Designing a minibinder for a Burkholderiaceae phage gateway protein

This site on a phage gateway protein from Burkholderiaceae poses a mixed chemical problem. Its helices and strands present greasy side chains, a strand edge offers backbone hydrogen bonds, and charged groups lie nearby. A 63-residue minibinder has to face all of these with one small fold.

Target sequence: MLFLHKIGDARYGYPARKSVWDRQAGEFVHTESVWMQTSFQVNALALQDPERTDLPTASDLLNLAVYVLQSDAARQTLQSHAVGIYRVQEIRQIYFVDDRDRFEASPSFDFTLTHRRTITSRAPSVDTFEQNIYRV

Starting binder: MEELIEELERRFPDKKEKIEEVKEQAREYAESSDDGLKIGSILFLLFVLFFLDKGIDETIKLV

A model of the two together, with the target as the first chain:
Amino acid sequence: MLFLHKIGDARYGYPARKSVWDRQAGEFVHTESVWMQTSFQVNALALQDPERTDLPTASDLLNLAVYVLQSDAARQTLQSHAVGIYRVQEIRQIYFVDDRDRFEASPSFDFTLTHRRTITSRAPSVDTFEQNIYRV
Amino acid sequence: MEELIEELERRFPDKKEKIEEVKEQAREYAESSDDGLKIGSILFLLFVLFFLDKGIDETIKLV
């Protein structure tokens, strides 16, 4: 079984700000755009069955997941949605050692996607400001 | 995202039940207000497609 976990978002760089007059609505449209990094972790669990040696191991599943993330097809598909792959980290494991007791945990790796978040708000001509957050 | 779902259906017509489960999960995340989960749904579908293409019928979950 393969698990894809979202573990966090981070903004980076300066936001780009823009104000455009909307003639139909009679108000300003304020746009703020910022680059985001969204981090994910991939974990794998595989059934350990000595009678089923044809089944993939947890490491086999993770190596395939890394292969997918590094493929041109995945990169191009993500780019068509304005998403970039920033970093694919090394697969890590914790090992069990006899006299120092090290546990072998499920293998995992982290990676980060980049994307652009746009926040749009409309400013009336009065003293009161209201900022609304929209996904665009 | 619909392109990836269509590709799954075209390539693996014998896996209809799995593809229906995958579609339900992907649409749930794509309709989320969380931008990261929306992006994760695209990647989730890519993992499903590539794993099935390699003959690996494993459960993949976006959390």

Every structure and every effect on binding here is computed, not measured. Each design makes one or two swaps in the working design, meaning the best binder so far.

Problem: Does Phe47→Gln leave the binder holding the target better or worse than the starting design?

Solution: Far worse, by prediction. In the binder's third helix, Phe47 lies against target Leu2, Leu4, Ala65, Val68 and Leu69. With glutamine, the binder cannot be placed reliably. A polar amide probably makes a poor substitute for a large ring in such oily surroundings. Phe47 stays.

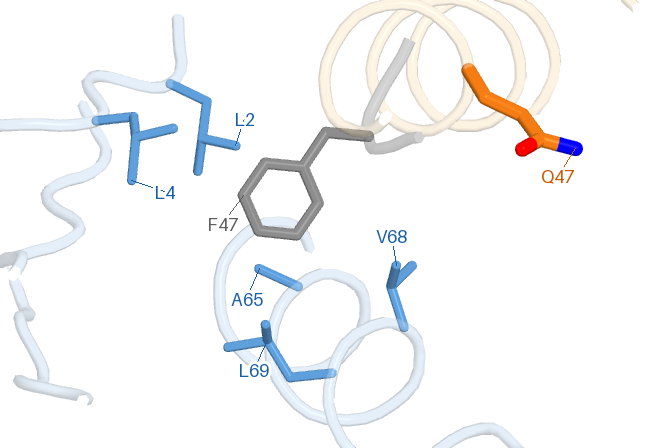
Phe47→Gln overlaid on the earlier pose, with the old side chain gray, the new one orange, and target Leu2, Leu4, Ala65, Val68 and Leu69 blue. Each close-up shows one of several predicted models, with close polar atoms joined by dashes; the discussion ignores those that don't recur across predictions.

Problem: Is the interaction likely to be reinforced by Lys38→Tyr with Val63→Met?

Solution: No, it is predicted to be badly undermined. Binder Lys38, in the third helix, has no lasting target contact, while Val63, on the binder's strand, makes backbone hydrogen bonds with target Leu4 and Lys6 and touches His5. The variant has no convincing bound arrangement, and this design cannot show which swap is responsible. Neither is kept.

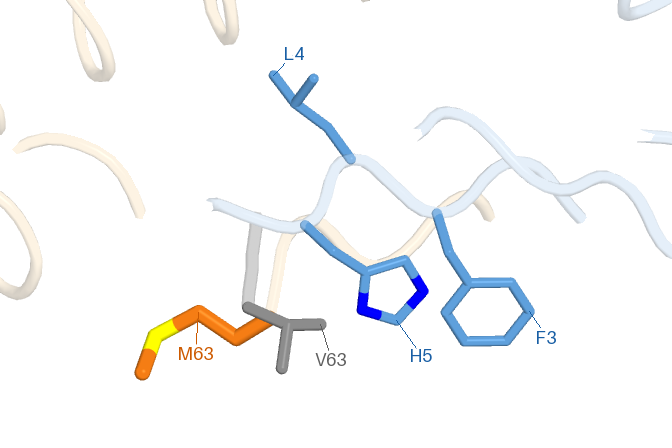
Val63→Met overlaid on the earlier pose, beside target Phe3, Leu4 and His5.

Problem: Before Leu37→Gln goes on an order sheet, does it hurt binding?

Solution: No, it is predicted to help. This third-helix leucine rests against target Lys6, which glutamine only grazes. Binder Leu43 also trades target Leu4 and Leu69 for Phe40, Leu78 and Leu113, and binder Asp34 loses its packing against target Lys6. An amide may suit a charged neighbour better than leucine does, though the repacking could also matter. Gln37 joins the working design.

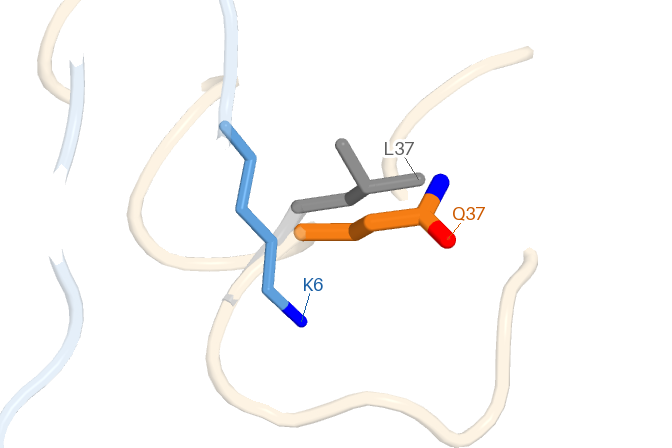
Leu37→Gln beside target Lys6.

Problem: Does Ile39→Leu with Lys61→Arg do anything to binding at all?

Solution: Yes, the pair weakens predicted binding. In the third helix, Leu39 keeps isoleucine's contacts with target Phe40, Val83 and His115 and adds Leu113. On the strand, Arg61 has the same partners as lysine. Binder Phe50 gains target Ala74, while binder Phe51 loses target Leu61. These small shifts do not clearly explain the decline. Both swaps are dropped.

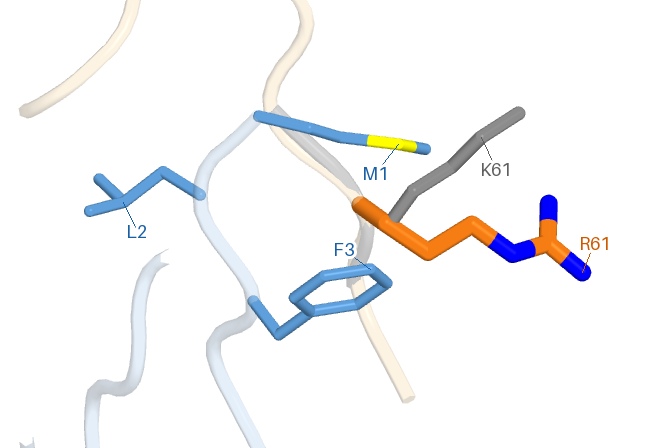
Lys61→Arg with target Met1, Leu2 and Phe3.

Problem: Does Leu43→Ile leave binding better or worse than in the working design?

Solution: Better, as modelled. From the middle of the third helix, both side chains reach target Leu78, Phe111 and Leu113, but isoleucine gives up target Phe40 for Leu4 and Leu69. Binder Leu46 slips off target Leu78. Since leucine and isoleucine are isomers, the gain probably comes from shape, with branching nearer the backbone suiting this hollow. Ile43 is carried forward.

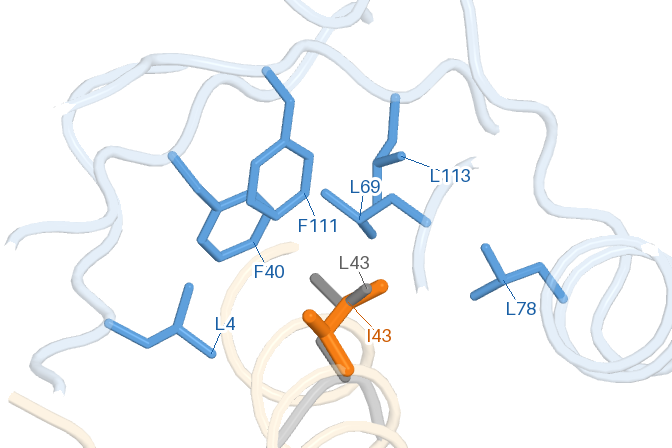
Leu43→Ile among target Leu4, Phe40, Leu69, Leu78, Phe111 and Leu113.

Problem: Is Thr59→Ile likely to reinforce the interaction?

Solution: No, it is expected to undermine it severely. Thr59, in the loop before the binder's strand, touches target Met1 and shares a backbone hydrogen bond with target Leu2. With isoleucine, no dependable complex emerges. Threonine's small size or its hydroxyl may help the loop line up for strand pairing. Thr59 remains.

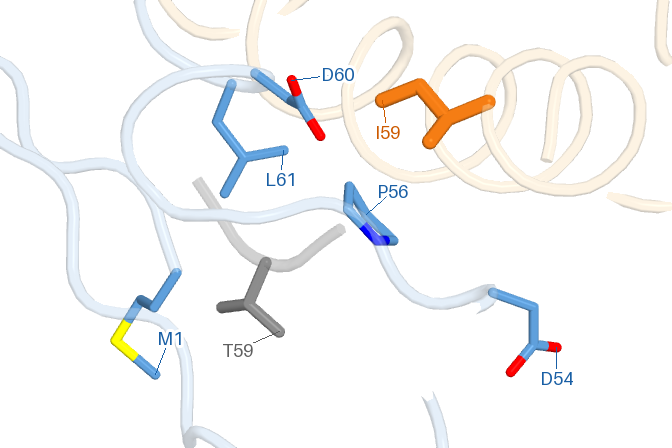
Thr59→Ile overlaid on the earlier pose, near target Met1, Asp54, Pro56, Asp60 and Leu61.

Problem: Would ordering the binder with Phe51→Ala cost it any binding?

Solution: Yes, predicted binding suffers. This third-helix ring covers target Leu2, Leu61, Leu64 and Ala65, whereas alanine merely brushes Leu64. Binder Phe50 shifts from target Ala73 to Tyr67. A methyl group presumably leaves too much of the hydrophobic patch bare, so Phe51 is retained.

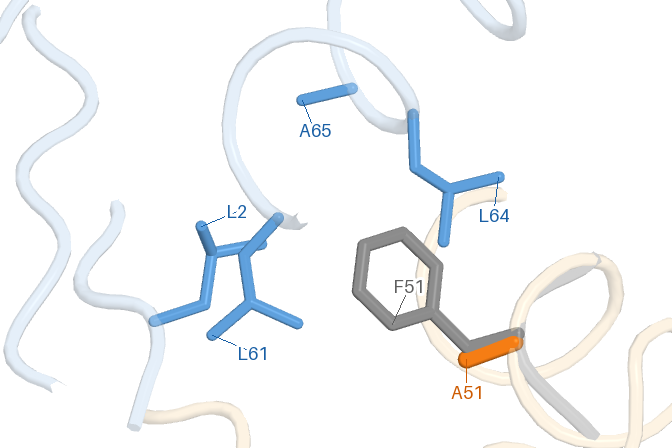
Phe51→Ala with target Leu2, Leu61, Leu64 and Ala65.

Problem: Does Asp35→Glu with Glu58→Arg affect binding at all?

Solution: Yes, computed binding weakens. Binder Asp35, at the start of the third helix, skims target His115 and Arg117, and glutamate skims only His115. Binder Glu58, in a loop, touches target Met1 and Leu61 and hydrogen-bonds to the Met1 backbone; arginine keeps only Leu61. Losing that bond is a plausible cause, but the swaps are not tested separately. Neither is adopted.

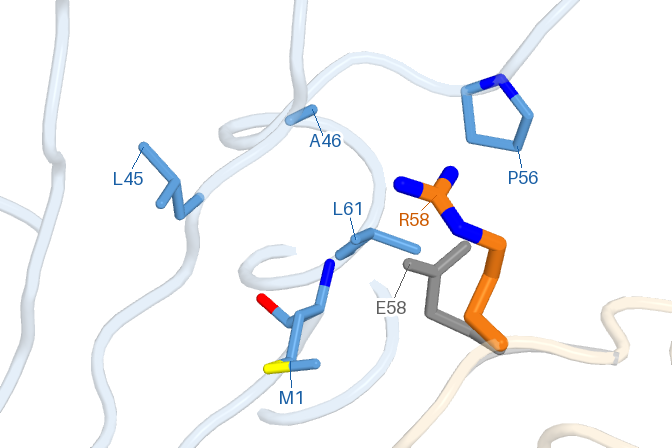
Glu58→Arg near target Met1, Pro56 and Leu61.

Problem: Is the target held better or worse after Phe44→Ile?

Solution: Worse, in the prediction. Isoleucine at this third-helix position presses on target Leu4, which phenylalanine hardly reaches. However, binder Phe47 loses that same leucine, binder Ile43 loses target Leu69, and binder Glu3 loses a hydrogen bond to target His81. New contacts from binder Met1 and Leu46 apparently do not compensate, suggesting that a local gain can disturb more valuable neighbours. Phe44 stays.

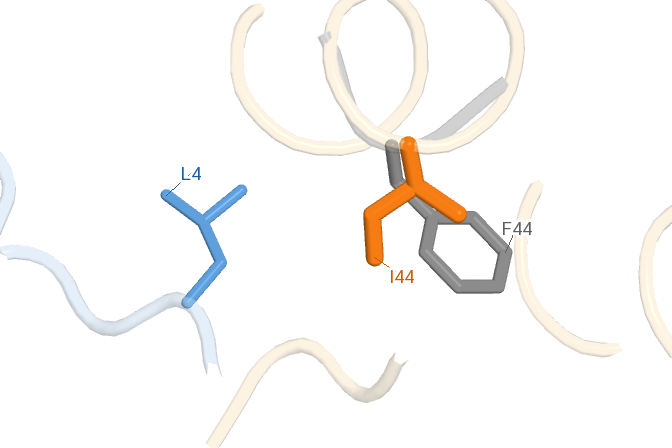
Phe44→Ile beside target Leu4.

Problem: Are Glu31→Ser and Val63→Gln together likely to reinforce the interaction?

Solution: Yes, it is predicted to be reinforced. Position 31, in the binder's second helix, has no persistent target contact with either side chain. Gln63, like valine, makes a backbone hydrogen bond with target Leu4 and leans on target His5. The contacts do not explain the gain, and neither swap can claim it alone. Both enter the working design.

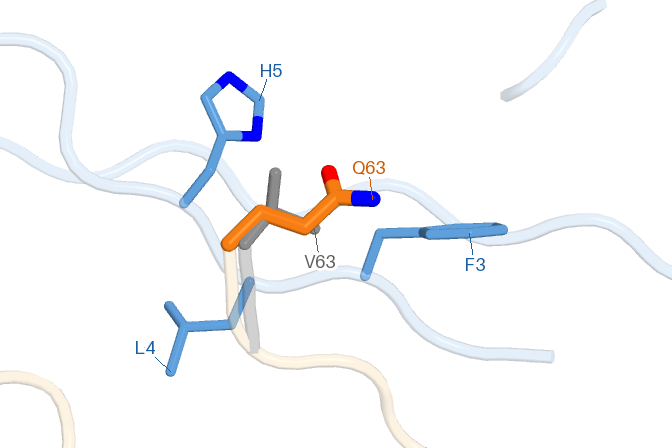
Val63→Gln with target Phe3, Leu4 and His5.

Problem: Before Asp34→Ile is ordered, should it be expected to hurt binding?

Solution: Yes, modelled binding suffers greatly. This loop aspartate forms a salt bridge with target Lys6, despite the like charge of target Asp9 nearby. Isoleucine finds no stable partner, and binder Leu4, Ile43 and Phe51 lose target Thr77, Leu69 and Leu61, respectively. The charge pair may help seat the whole binder. Asp34 is kept.

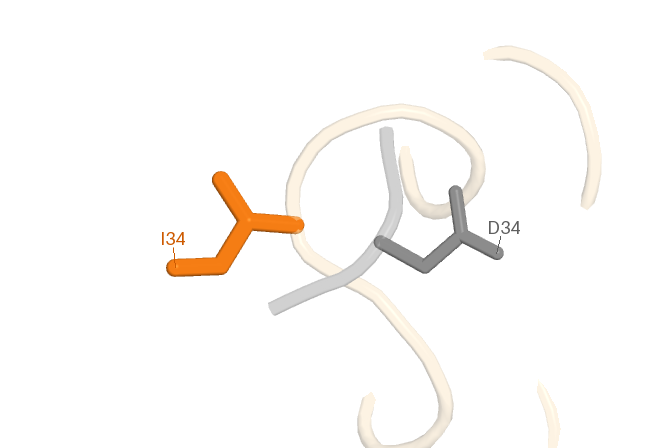
Asp34→Ile with the earlier binder overlaid on the new pose and no target residue near enough to draw.

Problem: Does Glu3→Asp do anything to binding?

Solution: Not really; it is predicted to be neutral. Glu3, in the binder's first helix, only grazes target His81, whereas aspartate hydrogen-bonds to it. Binder Leu46 also regains target Leu78. A hydrogen bond may earn little when water can serve both partners instead. The working design is unchanged.

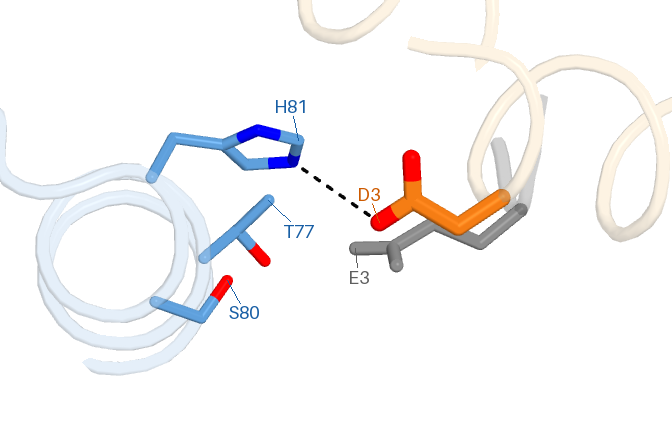
Glu3→Asp near target Thr77, Ser80 and His81.

Problem: Does Gln63→Met leave binding better or worse?

Solution: Neither; predicted binding looks about equal. Methionine preserves the backbone bond to target Leu4 and the contact with target His5, and adds target Phe3. Either side chain permits the strand pairing, which may explain the tolerance. This also casts suspicion on Lys38→Tyr in the earlier design containing Met63, although the surrounding sequence has changed since. Gln63 stays.

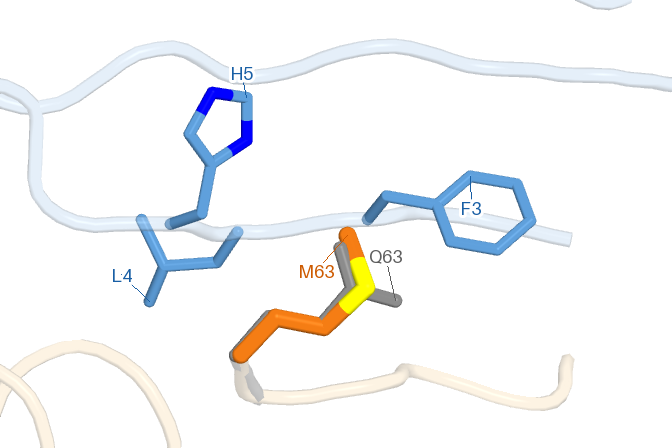
Gln63→Met with target Phe3, Leu4 and His5.

Problem: Is the interaction likely to be reinforced by Gly40→Ala?

Solution: No, the prediction leaves it about as it is. This third-helix glycine scarcely meets target Leu4 and Phe40. Alanine settles against target Phe40, while binder Gln63 loses target His5. There seems to be room for a methyl group but little net reward. Gly40 remains.

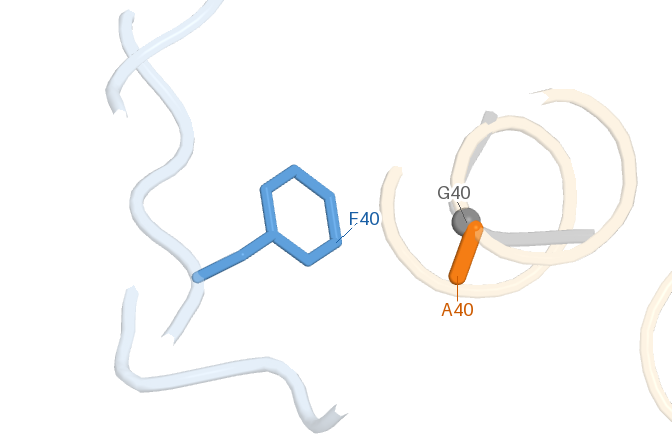
Gly40→Ala beside target Phe40.

Problem: If Ile42→Ser and Thr59→Met go on the order sheet together, does binding suffer?

Solution: Yes, a large loss is predicted. Binder Ile42, in the third helix, normally rests on target His81, and binder Thr59 meets target Met1 and Leu2. The variant cannot be positioned with confidence. The earlier Thr59→Ile result makes methionine suspect, but serine also removes hydrophobic bulk, so either could be responsible. Both are discarded.

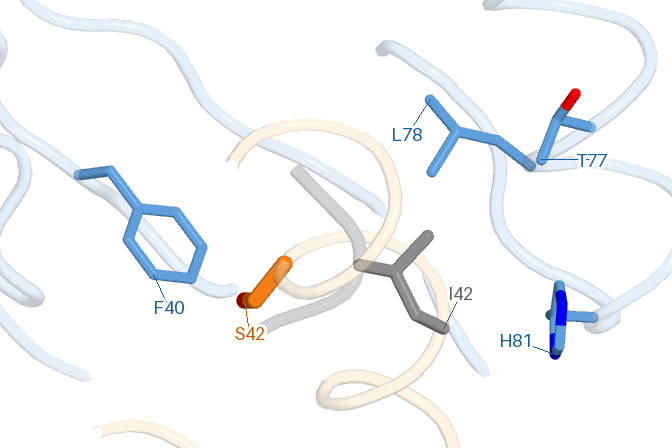
Ile42→Ser overlaid on the earlier pose, near target Phe40, Thr77, Leu78 and His81.

Problem: Does Lys61→Phe make any difference to binding?

Solution: Not really, as computed. Phenylalanine keeps lysine's backbone hydrogen bonds with target Leu2 and Leu4 and its contact with target Phe3. It picks up target Met1 as binder Thr59 stops packing there, so the changes may simply cancel. The working design keeps Lys61.

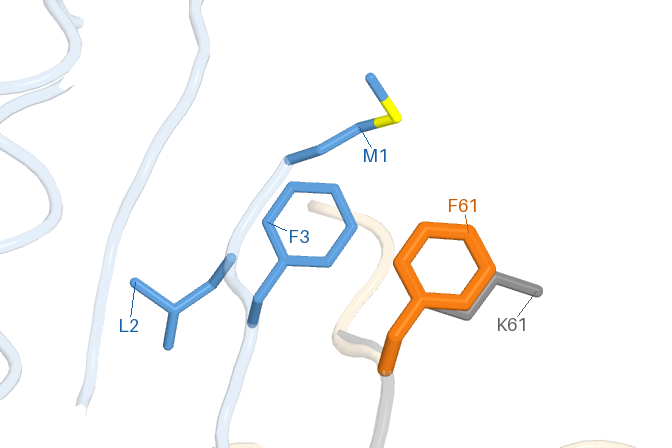
Lys61→Phe with target Met1, Leu2 and Phe3.

Problem: Does the binder hold on better or worse with Phe50→Tyr?

Solution: Neither; modelled binding is much the same. At this third-helix position both rings lie against target Val68, and tyrosine exchanges target Ser71 for Ala73. The ring probably sits near the rim of the greasy patch, where a hydroxyl costs little. Phe50 stays.

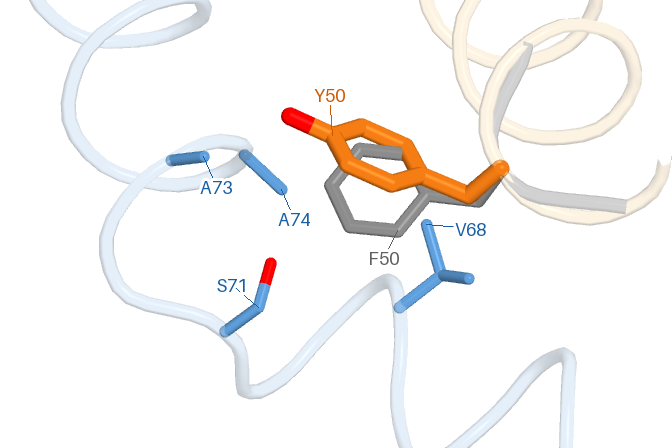
Phe50→Tyr with target Val68, Ser71, Ala73 and Ala74.

Problem: Is Met1→Thr with Phe47→Met likely to reinforce the interaction?

Solution: No, it is predicted to be greatly undermined. The binder's first residue only brushes target His81 either way. Binder Phe47 spans target Leu2, Leu4, Val42, Ala65, Val68 and Leu69, of which methionine retains only Leu69. Binder Phe51 and Gln63 also lose target Leu61 and His5, respectively. The swaps are not separated, but losing the ring is a plausible cause, consistent with Phe47→Gln. Neither is kept.

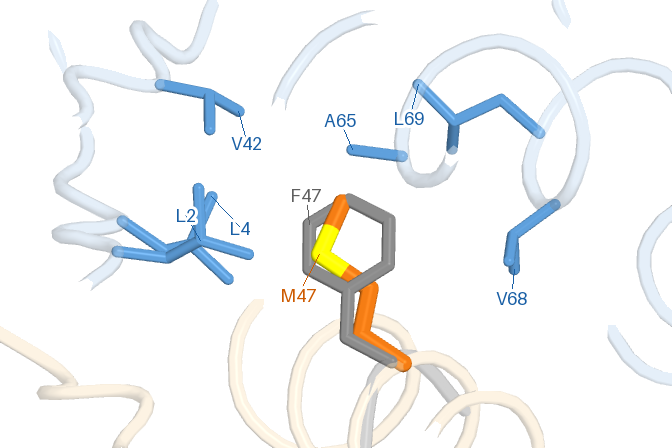
Phe47→Met among target Leu2, Leu4, Val42, Ala65, Val68 and Leu69.

The best design overall carries Glu31→Ser, Leu37→Gln, Leu43→Ile and Val63→Gln. Its interface is modelled with confidence, and it is predicted to bind far better than the starting binder.

Final binder: MEELIEELERRFPDKKEKIEEVKEQAREYASSSDDGQKIGSIIFLLFVLFFLDKGIDETIKLQ

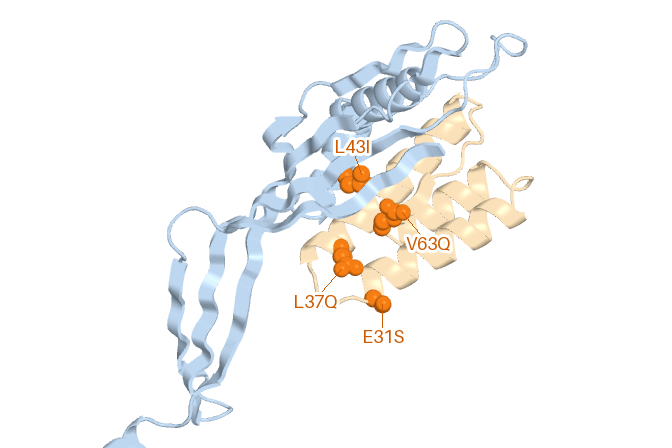
The whole final complex, with the target pale blue, the binder pale orange and the side chains that differ from the start as orange spheres.

For this target, the predictions favor a hydrophobic helix face beside a strand that pairs with the target's strand edge. On the binder's helix, they favor large aromatic rings at 47 and 51 and isoleucine over leucine at 43, with Ile39, Ile42, Leu46 and either phenylalanine or tyrosine at 50 completing the face. Binder positions 59, 61 and 63 supply backbone hydrogen bonds to target Leu2 and Leu4. Threonine is preferred at 59, while 61 accepts lysine or phenylalanine and 63 accepts glutamine or methionine.

Around that core, the predictions favor polar residues: binder Asp34 and Gln37 near target Lys6 and, less certainly, binder Glu58 at the backbone of target Met1. They argue against removing the rings at binder positions 44, 47 or 51, replacing the salt bridge at 34 with a greasy group, or putting a larger hydrophobic side chain at 59. An added contact alone is no assurance of better predicted binding.